The target is a putative amidase domain-containing protein, and the chain used here may be only one domain of it. The binder is a minibinder of 83 residues. Each effect on binding described below is a computed verdict, drawn from how a structure prediction model rated the interface; the structures are modelled too, and nothing has been measured.

Target sequence: MLTEYPLDPTSAVSYARRWAFGRNPAYYDFDPIGGDCTNFISQCIFAAGAVMNFTPDIGWYYISLNDRAAAWTGVEYFARFILTNTGAGPFGRLISSRELRTGDVVQLGNSQRFYHTLLVIGRQSGEVLVAAHSRNVFGAKLSDYSFTQLRCLRIDSARRYT

Starting binder sequence: MDLKEEAEELKEELETRMNRFERKRIKVSERLAKRESNDDDDDDEEDKKAIEATDKELAELRLIRTLMYKDLRELIDDDDDDD

Backbone model:
Amino acid sequence: MLTEYPLDPTSAVSYARRWAFGRNPAYYDFDPIGGDCTNFISQCIFAAGAVMNFTPDIGWYYISLNDRAAAWTGVEYFARFILTNTGAGPFGRLISSRELRTGDVVQLGNSQRFYHTLLVIGRQSGEVLVAAHSRNVFGAKLSDYSFTQLRCLRIDSARRYT
Amino acid sequence: MDLKEEAEELKEELETRMNRFERKRIKVSERLAKRESNDDDDDDEEDKKAIEATDKELAELRLIRTLMYKDLRELIDDDDDDD
């Protein structure tokens, strides 16, 4: 039976603090082959208490470099999974940038595609602060980034079998 | 008995076990990385054995996952055409 439960944004931020300037050896470092940004955010959401969804191809899971879901590492696939997931694992909804708070995920885009995934770690003096890989940051201002589109995801819940 | 419910129960057991082993694999991998700078071979050997045991279990579950999700997807996606 699938049961909904809240994720812990404090654990996501603690994970990001620990690994923003390193690479967790349990995971492959995707920087050489396209970027590690979504892989890092998936790790943060997993640390927040989400379980993986092992549906082949269309789930959200990481077993190894060669056995992972596209949603675990891909910017657009991650958003699609989060916004459409009715099964196990994390899920969420679109929010406005004015609503951003600790634990939310933002994605940066240009006129053609979204290309970057970042974790909101808080606010300071009205500025939204983020953590990310590729470039490695913890506490950078979202307003210092250059983008023409912004997609904001609230991922405050997951489902697991009980 | 509802065939969809049975399929979901089998899926539940598989995903629960895989998530347990993945979380353990990740925890041990992090612990091993911390120790490399300390040069403690005895603790490293225990953690290397734990990773090997976890990887063996995951390999078996990966095979079962491939077979069960192929069958589960066909069972669930068929939805027993409303005829």

The site on the target is mostly loops. One runs from Asn24 to Tyr27, another from Ala50 to Pro56, and a third around Tyr61 to Ser64, with Asp67 close by. Arg18 and Phe46 add side chains from helices, while Met1, Tyr161 and Thr162 sit on strands at one edge. Much of this surface is oily or aromatic, with exposed backbone between the side chains and only a few charges, notably Arg18 and Asp67. The binder meets it with two helices. Helix 1 makes most of the contacts, from Glu8 to Lys34, and helix 2 adds Arg62, Arg65 and Tyr69. The starting binder serves as the parent sequence until a mutation replaces it.

The first step combines three mutations on helix 1: E12M, M18A and R23L. In the parent sequence, Glu12 hydrogen-bonds to the backbone of the target's Met1 and packs on Tyr161, Met18 packs on Phe54, and Arg23 packs on Phe46 while hydrogen-bonding to the backbone of Phe46 and Ala50. True or false: the trio would cost the binder some of its predicted binding.

True, binding is predicted to be lost. The model finds no placement of the variant that it trusts, so new contacts can't be read. Two polar side chains become oily and a third shrinks, which probably removes useful contacts, but the three changes can't be separated.

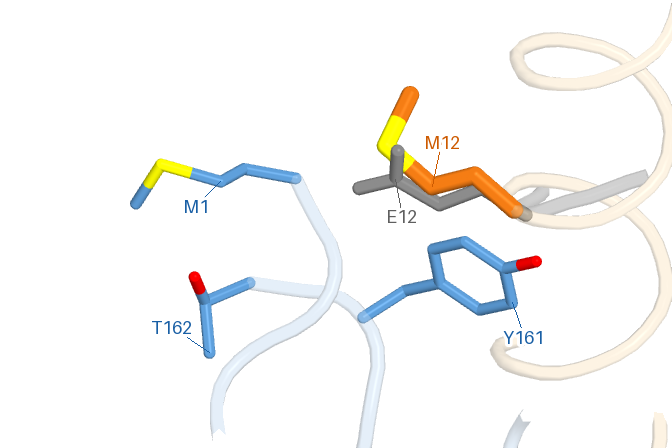
E12M on the binder, with the old side chain in gray, the new one in orange and the target's Met1, Tyr161 and Thr162 in blue. Each close-up shows one of several predicted models, with close polar atoms joined by dashes; the text follows the consensus of the predictions, so the two can differ.

The next step returns to the same parent sequence and makes N19I and Y69I together. Asn19, on helix 1, packs on the target's Val51, Met52 and Phe54, and its side chain hydrogen-bonds to the backbone of Met52. Tyr69, on helix 2, packs on Thr55 and Pro56. Would the pair make the binder better?

Probably not; it looks far worse by prediction. Again the variant has no reliable modelled position. Isoleucine can't make the hydrogen bond that Asn19 makes, and this may be part of the loss, though the Tyr69 change came along with it.

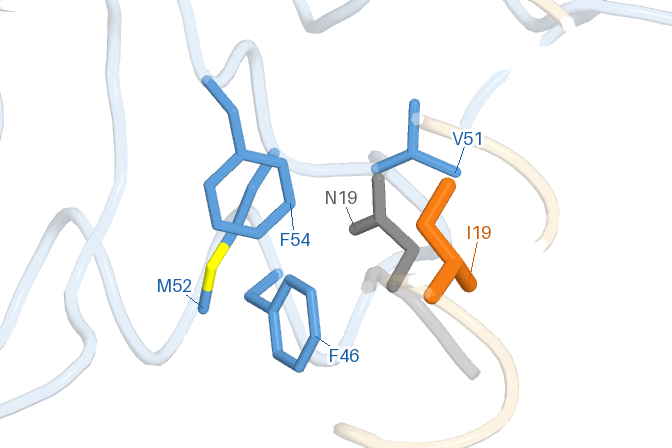
N19I laid onto the earlier design's pose, with the target's Phe46, Val51, Met52 and Phe54.

Now two arginines change: R23K on helix 1 and R65Q on helix 2. Arg23 has the Phe46 and Ala50 contacts already described. Arg65 packs on the target's Phe54 and forms a salt bridge with Asp67. Compared with the parent sequence, does this version improve binding to the target?

No, predicted binding declines, and by a large margin. No trustworthy pose comes back. Lysine keeps the charge at 23 and glutamine keeps some polarity at 65, yet both give up arginine's broad, charged end, which can hold several hydrogen bonds at once. That is a plausible reason, but the pair doesn't show which position matters more.

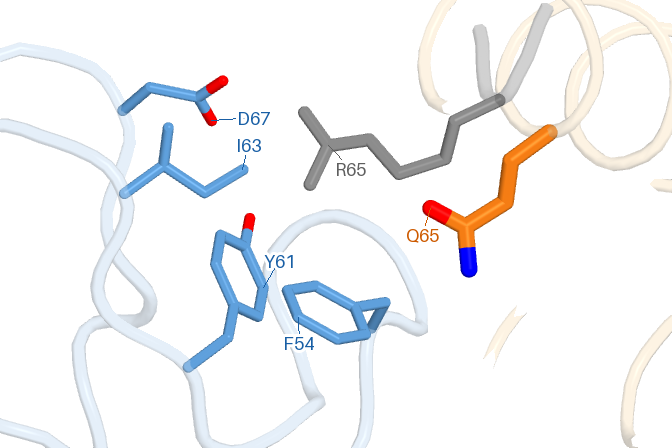
R65Q laid onto the earlier design's pose, with the target's Phe54, Tyr61, Ile63 and Asp67.

Two glutamates on helix 1 are next, with E15R and E22R made together. Glu15 packs on the target's Phe54, and Glu22 packs on Met52, Phe54 and Ile63. True or false: reversing both charges would cost the binder some of its predicted binding.

True, and the predicted loss is large. The interface can't be modelled with confidence, so no contacts are available to compare. Arginine is bigger than glutamate and still charged, so it is likely a poor neighbor for this oily patch. The step doesn't say whether one position or both are to blame.

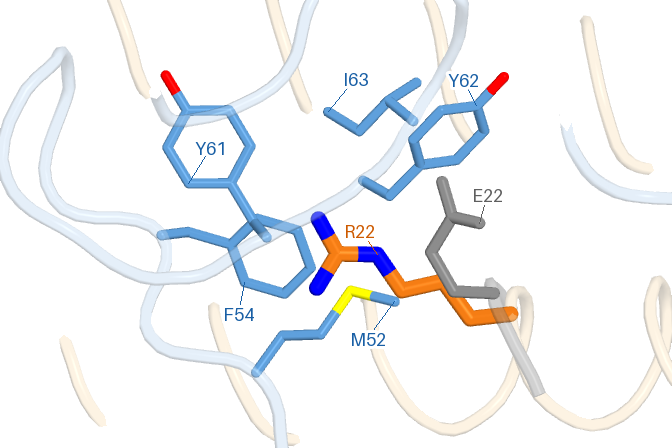
E22R laid onto the earlier design's pose, with the target's Met52, Phe54, Tyr61, Tyr62 and Ile63.

The following step makes M18K, N19M and R65W. All three old residues touch the target's Phe54; Asn19 also holds the backbone of Met52, and Arg65 the charge of Asp67. Would these mutations make the binder better?

Probably not; the variant looks worse by prediction, again without a pose worth reading. Methionine, like isoleucine, can't replace the hydrogen bond from Asn19, which may contribute. With three changes at once, that stays a suspicion.

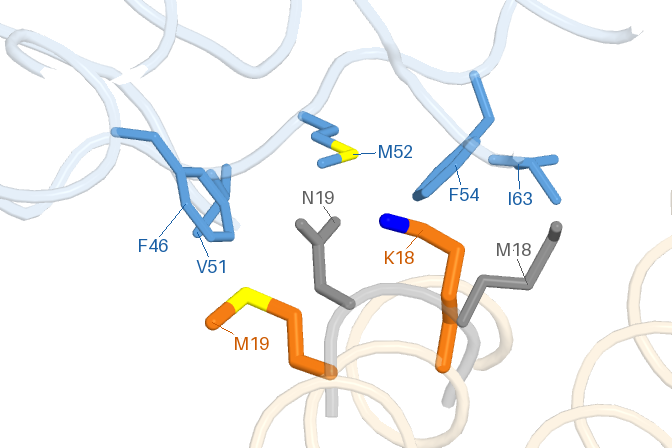
M18K and N19M laid onto the earlier design's pose, with the target's Phe46, Val51, Met52, Phe54 and Ile63.

R25S and A33G come next, both on helix 1. Arg25 hydrogen-bonds to the backbone of the target's Ala26, and Ala33 packs on Pro25. Set against the parent sequence, does the double mutant improve binding?

No, predicted binding falls sharply, and the model can't settle on a pose. Both new side chains are smaller than the old ones, so contact with the loop at Pro25 and Ala26 is probably reduced. How the blame divides is unknown.

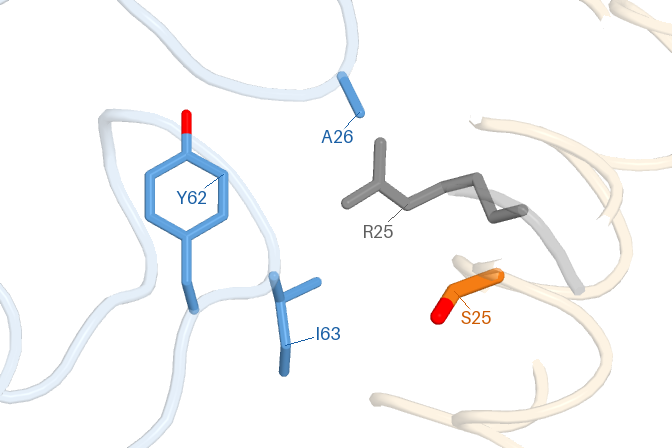
R25S laid onto the earlier design's pose, with the target's Ala26, Tyr62 and Ile63.

None of the mutations so far is kept, so the parent sequence is still the starting binder. This step makes a single change, R62K on helix 2. Arg62 packs on the target's Ile63 and Asp67 and forms a salt bridge with Asp67. True or false: lysine here would cost the binder some of its predicted binding.

False; it is predicted to gain binding. Lys62 packs on the same two residues and keeps the salt bridge, as its positive charge allows. The contacts therefore show why nothing is lost, but not why the prediction improves. R62K is carried forward into a new parent sequence.

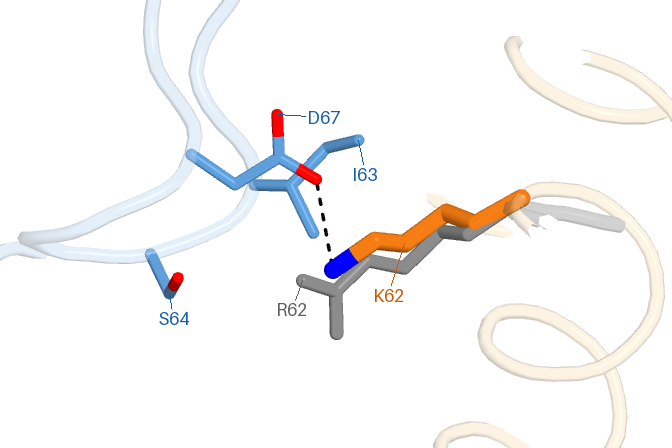
R62K on helix 2, with the target's Ile63, Ser64 and Asp67.

Tyr69 is now tested alone, as Y69H. In the new parent sequence it packs on the target's Pro56. Would histidine make the binder better?

Probably not; it looks about the same by prediction. His69 still packs on Pro56. Both side chains are aromatic rings, and a ring may be what this spot needs. The mutation is not kept.

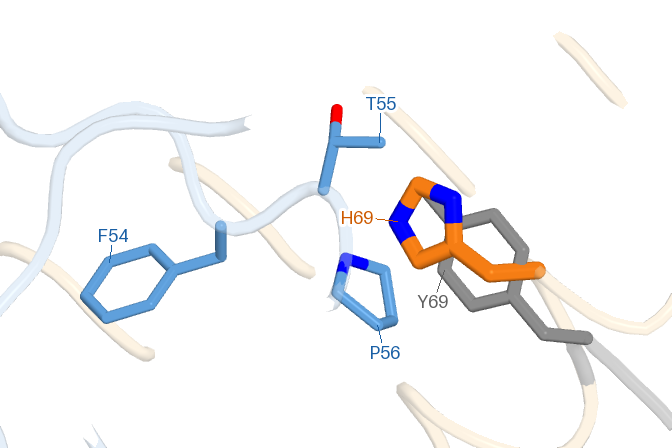
Y69H on helix 2, with the target's Phe54, Thr55 and Pro56.

Glu12 also gets a step of its own, E12Y. The glutamate hydrogen-bonds to the backbone of the target's Met1 and packs on Tyr161. Compared with the parent sequence, does the tyrosine version improve binding?

No, predicted binding is on a par. The hydrogen bond to Met1 goes, while Tyr12 packs on both Tyr161 and Thr162. The added aromatic contact plausibly offsets the lost polar one. The parent sequence stays as it was.

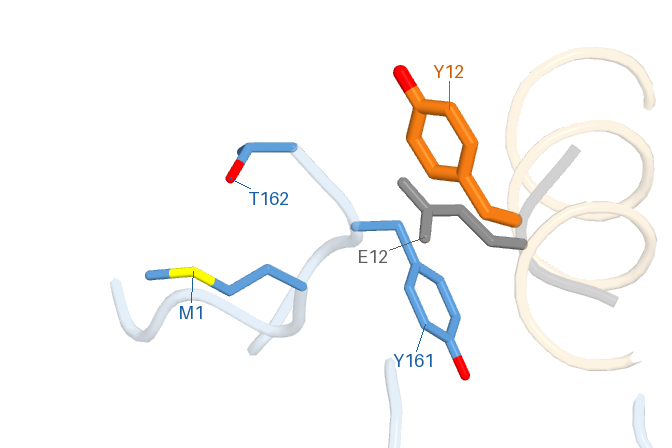
E12Y on helix 1, with the target's Met1, Tyr161 and Thr162.

Asn19 returns without companions, as N19Q. The old residue packs on the target's Val51, Met52 and Phe54 and hydrogen-bonds to the backbone of Met52. Glutamine carries the same amide group on a longer side chain. True or false: this mutation would cost the binder some of its predicted binding.

True, binding is predicted to be lost, and the confident pose goes with it. Since the amide is the same, the extra length is the likely problem. This time the effect belongs to position 19 alone.

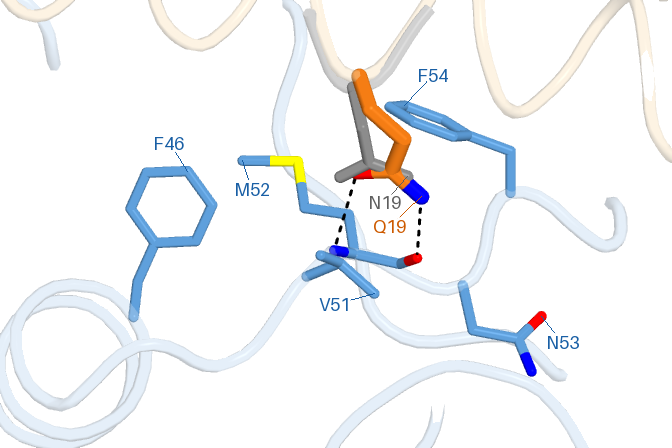
N19Q on helix 1, with the target's Phe46, Val51, Met52, Asn53 and Phe54.

Three mutations on helix 1 arrive together: E8M, M18A and E30D. Glu8 hydrogen-bonds to the target's Tyr161, and Met18 packs on Phe54. Glu30 forms a salt bridge with Arg18, and it packs on and hydrogen-bonds to Asn24. Would the set make the binder better?

Probably not; it looks far worse by prediction, with no dependable pose. Each replacement gives up either size or polarity that the old side chain was using, which likely weakens the contacts. The result can't be pinned on any one of them.

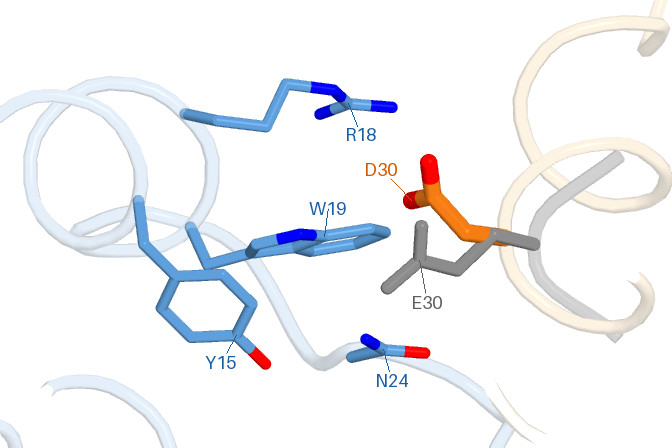
E30D on helix 1, with the target's Tyr15, Arg18, Trp19 and Asn24.

Another trio follows on helix 1: E15Q, T16I and R25K. Glu15 packs on the target's Phe54 and Tyr161 and hydrogen-bonds to the backbone of Phe54. Thr16 only grazes Tyr161. Arg25 hydrogen-bonds to the backbone of Ala26. Set against the parent sequence, does this version improve binding?

Yes, predicted binding improves. Gln15 keeps its earlier contacts and adds packing and a hydrogen bond to Asn53. Ile16 now packs on Tyr161, while Lys25 loses the Ala26 bond and has only slight contact with Ile63. More oily surface against Tyr161 probably helps, but the gain belongs to the set. All three mutations join R62K in the parent sequence.

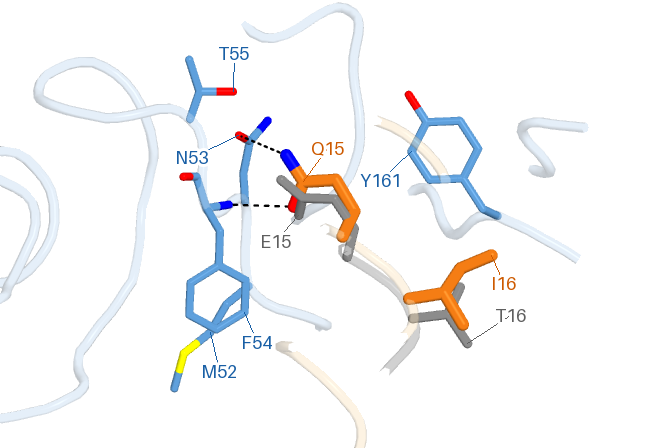
E15Q and T16I on helix 1, with the target's Met52, Asn53, Phe54, Thr55 and Tyr161.

Next come E6I and E22A. Glu6 has no steady contact with the target, whereas Glu22 packs on Met52, Phe54 and Ile63. True or false: losing these two glutamates would cost the binder some of its predicted binding.

False; it is predicted to gain binding. Ile6 still has no steady contact, and Ala22 packs only on Met52, but the binder's Leu58 now packs on Ile63. Removing a charge from beside oily residues is a likely benefit at 22, though E6I may matter in a way the contacts don't show. Both mutations are carried forward.

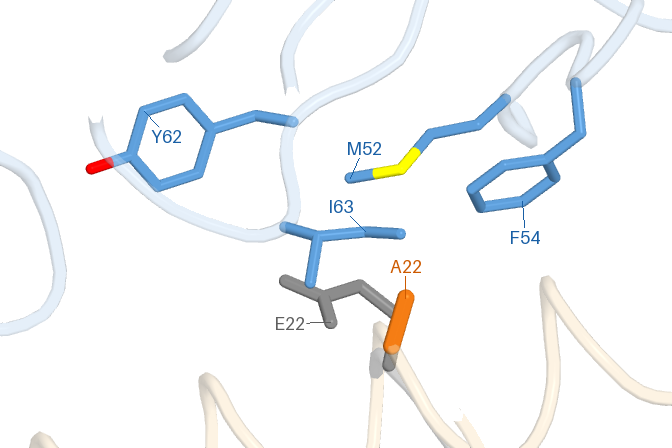
E22A on helix 1, with the target's Met52, Phe54, Tyr62 and Ile63.

Attention moves to helix 2 with a single mutation, A59K. Ala59 makes no steady contact with the target. Would a lysine there make the binder better?

Probably not; it looks worse by prediction. Lys59 doesn't make steady contact either. Elsewhere, Arg65 stops packing on Pro56 and Tyr69 stops packing on Thr55. The contacts don't show how a change at 59 leads to those losses. The mutation is dropped.

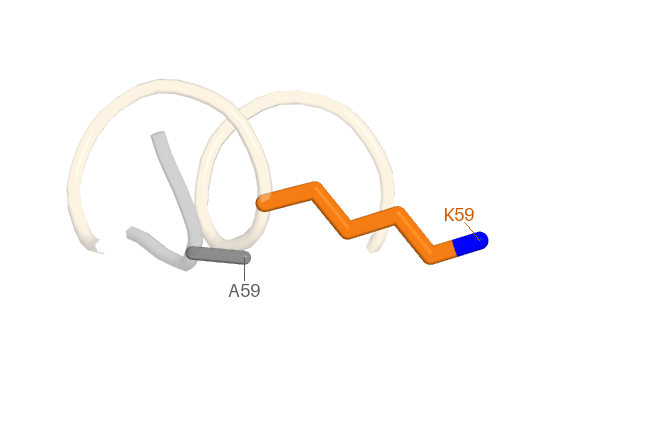
A59K on helix 2, where no target residue is close enough to be drawn.

The next step, T66D, is also on helix 2. Thr66 has no steady contact with the target, though its neighbor Arg65 does. Compared with the parent sequence, does aspartate at 66 improve binding?

Yes, predicted binding improves, even though the contacts give little reason for it. Asp66 makes only slight contact with Pro56, while Lys62 loses its packing on Ile63 and Arg65 loses its salt bridge with Asp67. The cause is best left open. T66D enters the parent sequence.

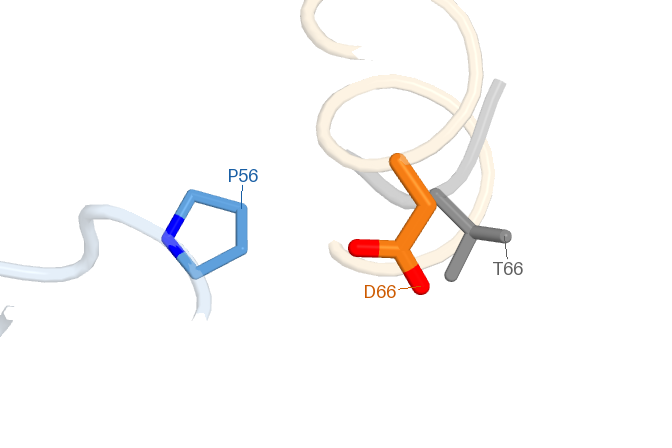
T66D on helix 2, with the target's Pro56.

Arg65 is then changed alone, as R65F. In the current parent sequence it hydrogen-bonds to the backbone of the target's Phe54 and packs on Pro56. True or false: phenylalanine here would cost the binder some of its predicted binding.

True, binding is predicted to be lost. Phe65 packs on Phe54 and Pro56, and Lys62 gains packing on Phe54 and Tyr61. Arg23 also gains a hydrogen bond to the backbone of Phe46. Against that, Gln15 no longer packs on Asn53 or Phe54, and Asn19 no longer packs on Phe54. An oily ring can't make arginine's hydrogen bond, which is a likely part of the cost.

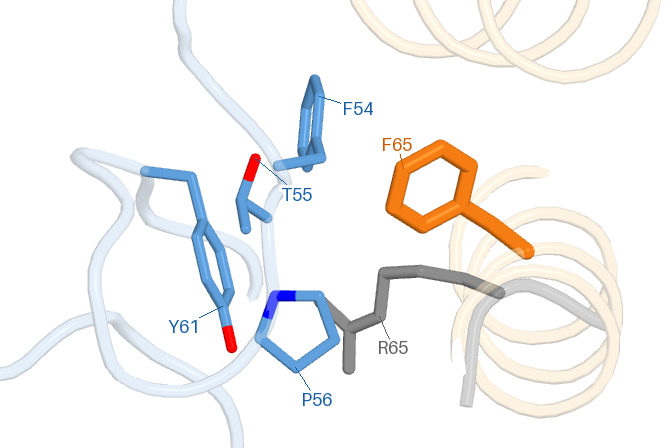
R65F on helix 2, with the target's Phe54, Thr55, Pro56 and Tyr61.

R65F appears again, now with K25H and K70Y. Lys25 hydrogen-bonds to the backbone of the target's Ile63, Arg65 has the contacts just described, and Lys70 has no steady contact. Would this combination make the binder better?

Probably not; it looks worse by prediction. His25 packs on Ala26 but loses the bond to Ile63. Phe65 packs on Phe54, Thr55 and Pro56, and Tyr70 packs on Pro56 and hydrogen-bonds to Asp57. Meanwhile Gln15 loses Asn53, Glu30 loses its packing on Asn24, and Lys62 loses its packing on Asp67. R65F alone is already predicted to be worse, so the new aromatic contacts evidently don't make up for it.

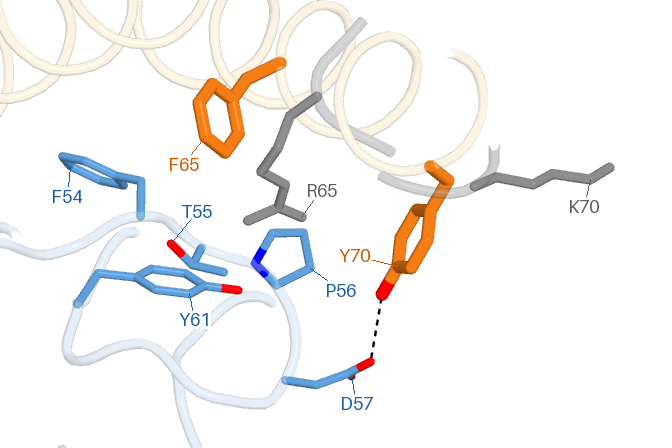
R65F and K70Y on helix 2, with the target's Phe54, Thr55, Pro56, Asp57 and Tyr61.

The best design overall is therefore the parent sequence as it stood after T66D. It carries E6I, E15Q, T16I, E22A, R25K, R62K and T66D, and its predicted binding is far better than that of the starting binder.

Final binder sequence: MDLKEIAEELKEELQIRMNRFARKKIKVSERLAKRESNDDDDDDEEDKKAIEATDKELAELKLIRDLMYKDLRELIDDDDDDD

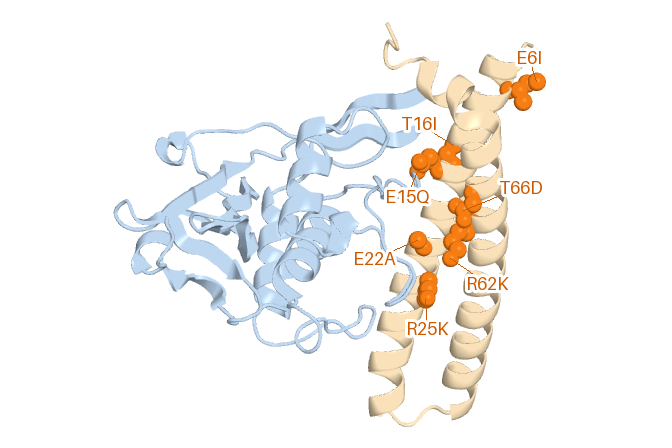
The whole final complex, with the target in pale blue, the binder in pale orange and the side chains that differ from the start as orange spheres.

What does this target want from a binder? The predictions favor a helix 1 that lays short or oily side chains on the loop from Ala50 to Pro56 and still satisfies its backbone. Asn19 is the clearest case: isoleucine, methionine and glutamine all come out worse, glutamine on its own, so the spot seems to need a side chain both short and polar. Position 22 appears to suit small alanine better than large, charged arginine, and position 15 glutamine better than arginine, though each of those results came with other changes. Met18 and Arg23 are best left alone, since every set that altered them lost ground, but neither was tested singly.

At the strand edge, position 12 accepts glutamate or tyrosine equally well, and Ile16 offers Tyr161 an oily partner. On helix 2, position 62 favors lysine facing Asp67. Position 65 favors arginine, which can bond to the backbone of Phe54; phenylalanine is worse there even alone. Position 69 works with either aromatic ring on Pro56, while isoleucine fared badly in company.

The main things to avoid are large charged groups against the oily loop and the trade of a hydrogen-bonding side chain for a merely greasy one where the target's backbone needs a partner. Positions 59 and 66 add a caution: residues with little or no contact can still shift the prediction, for reasons the contacts don't reveal.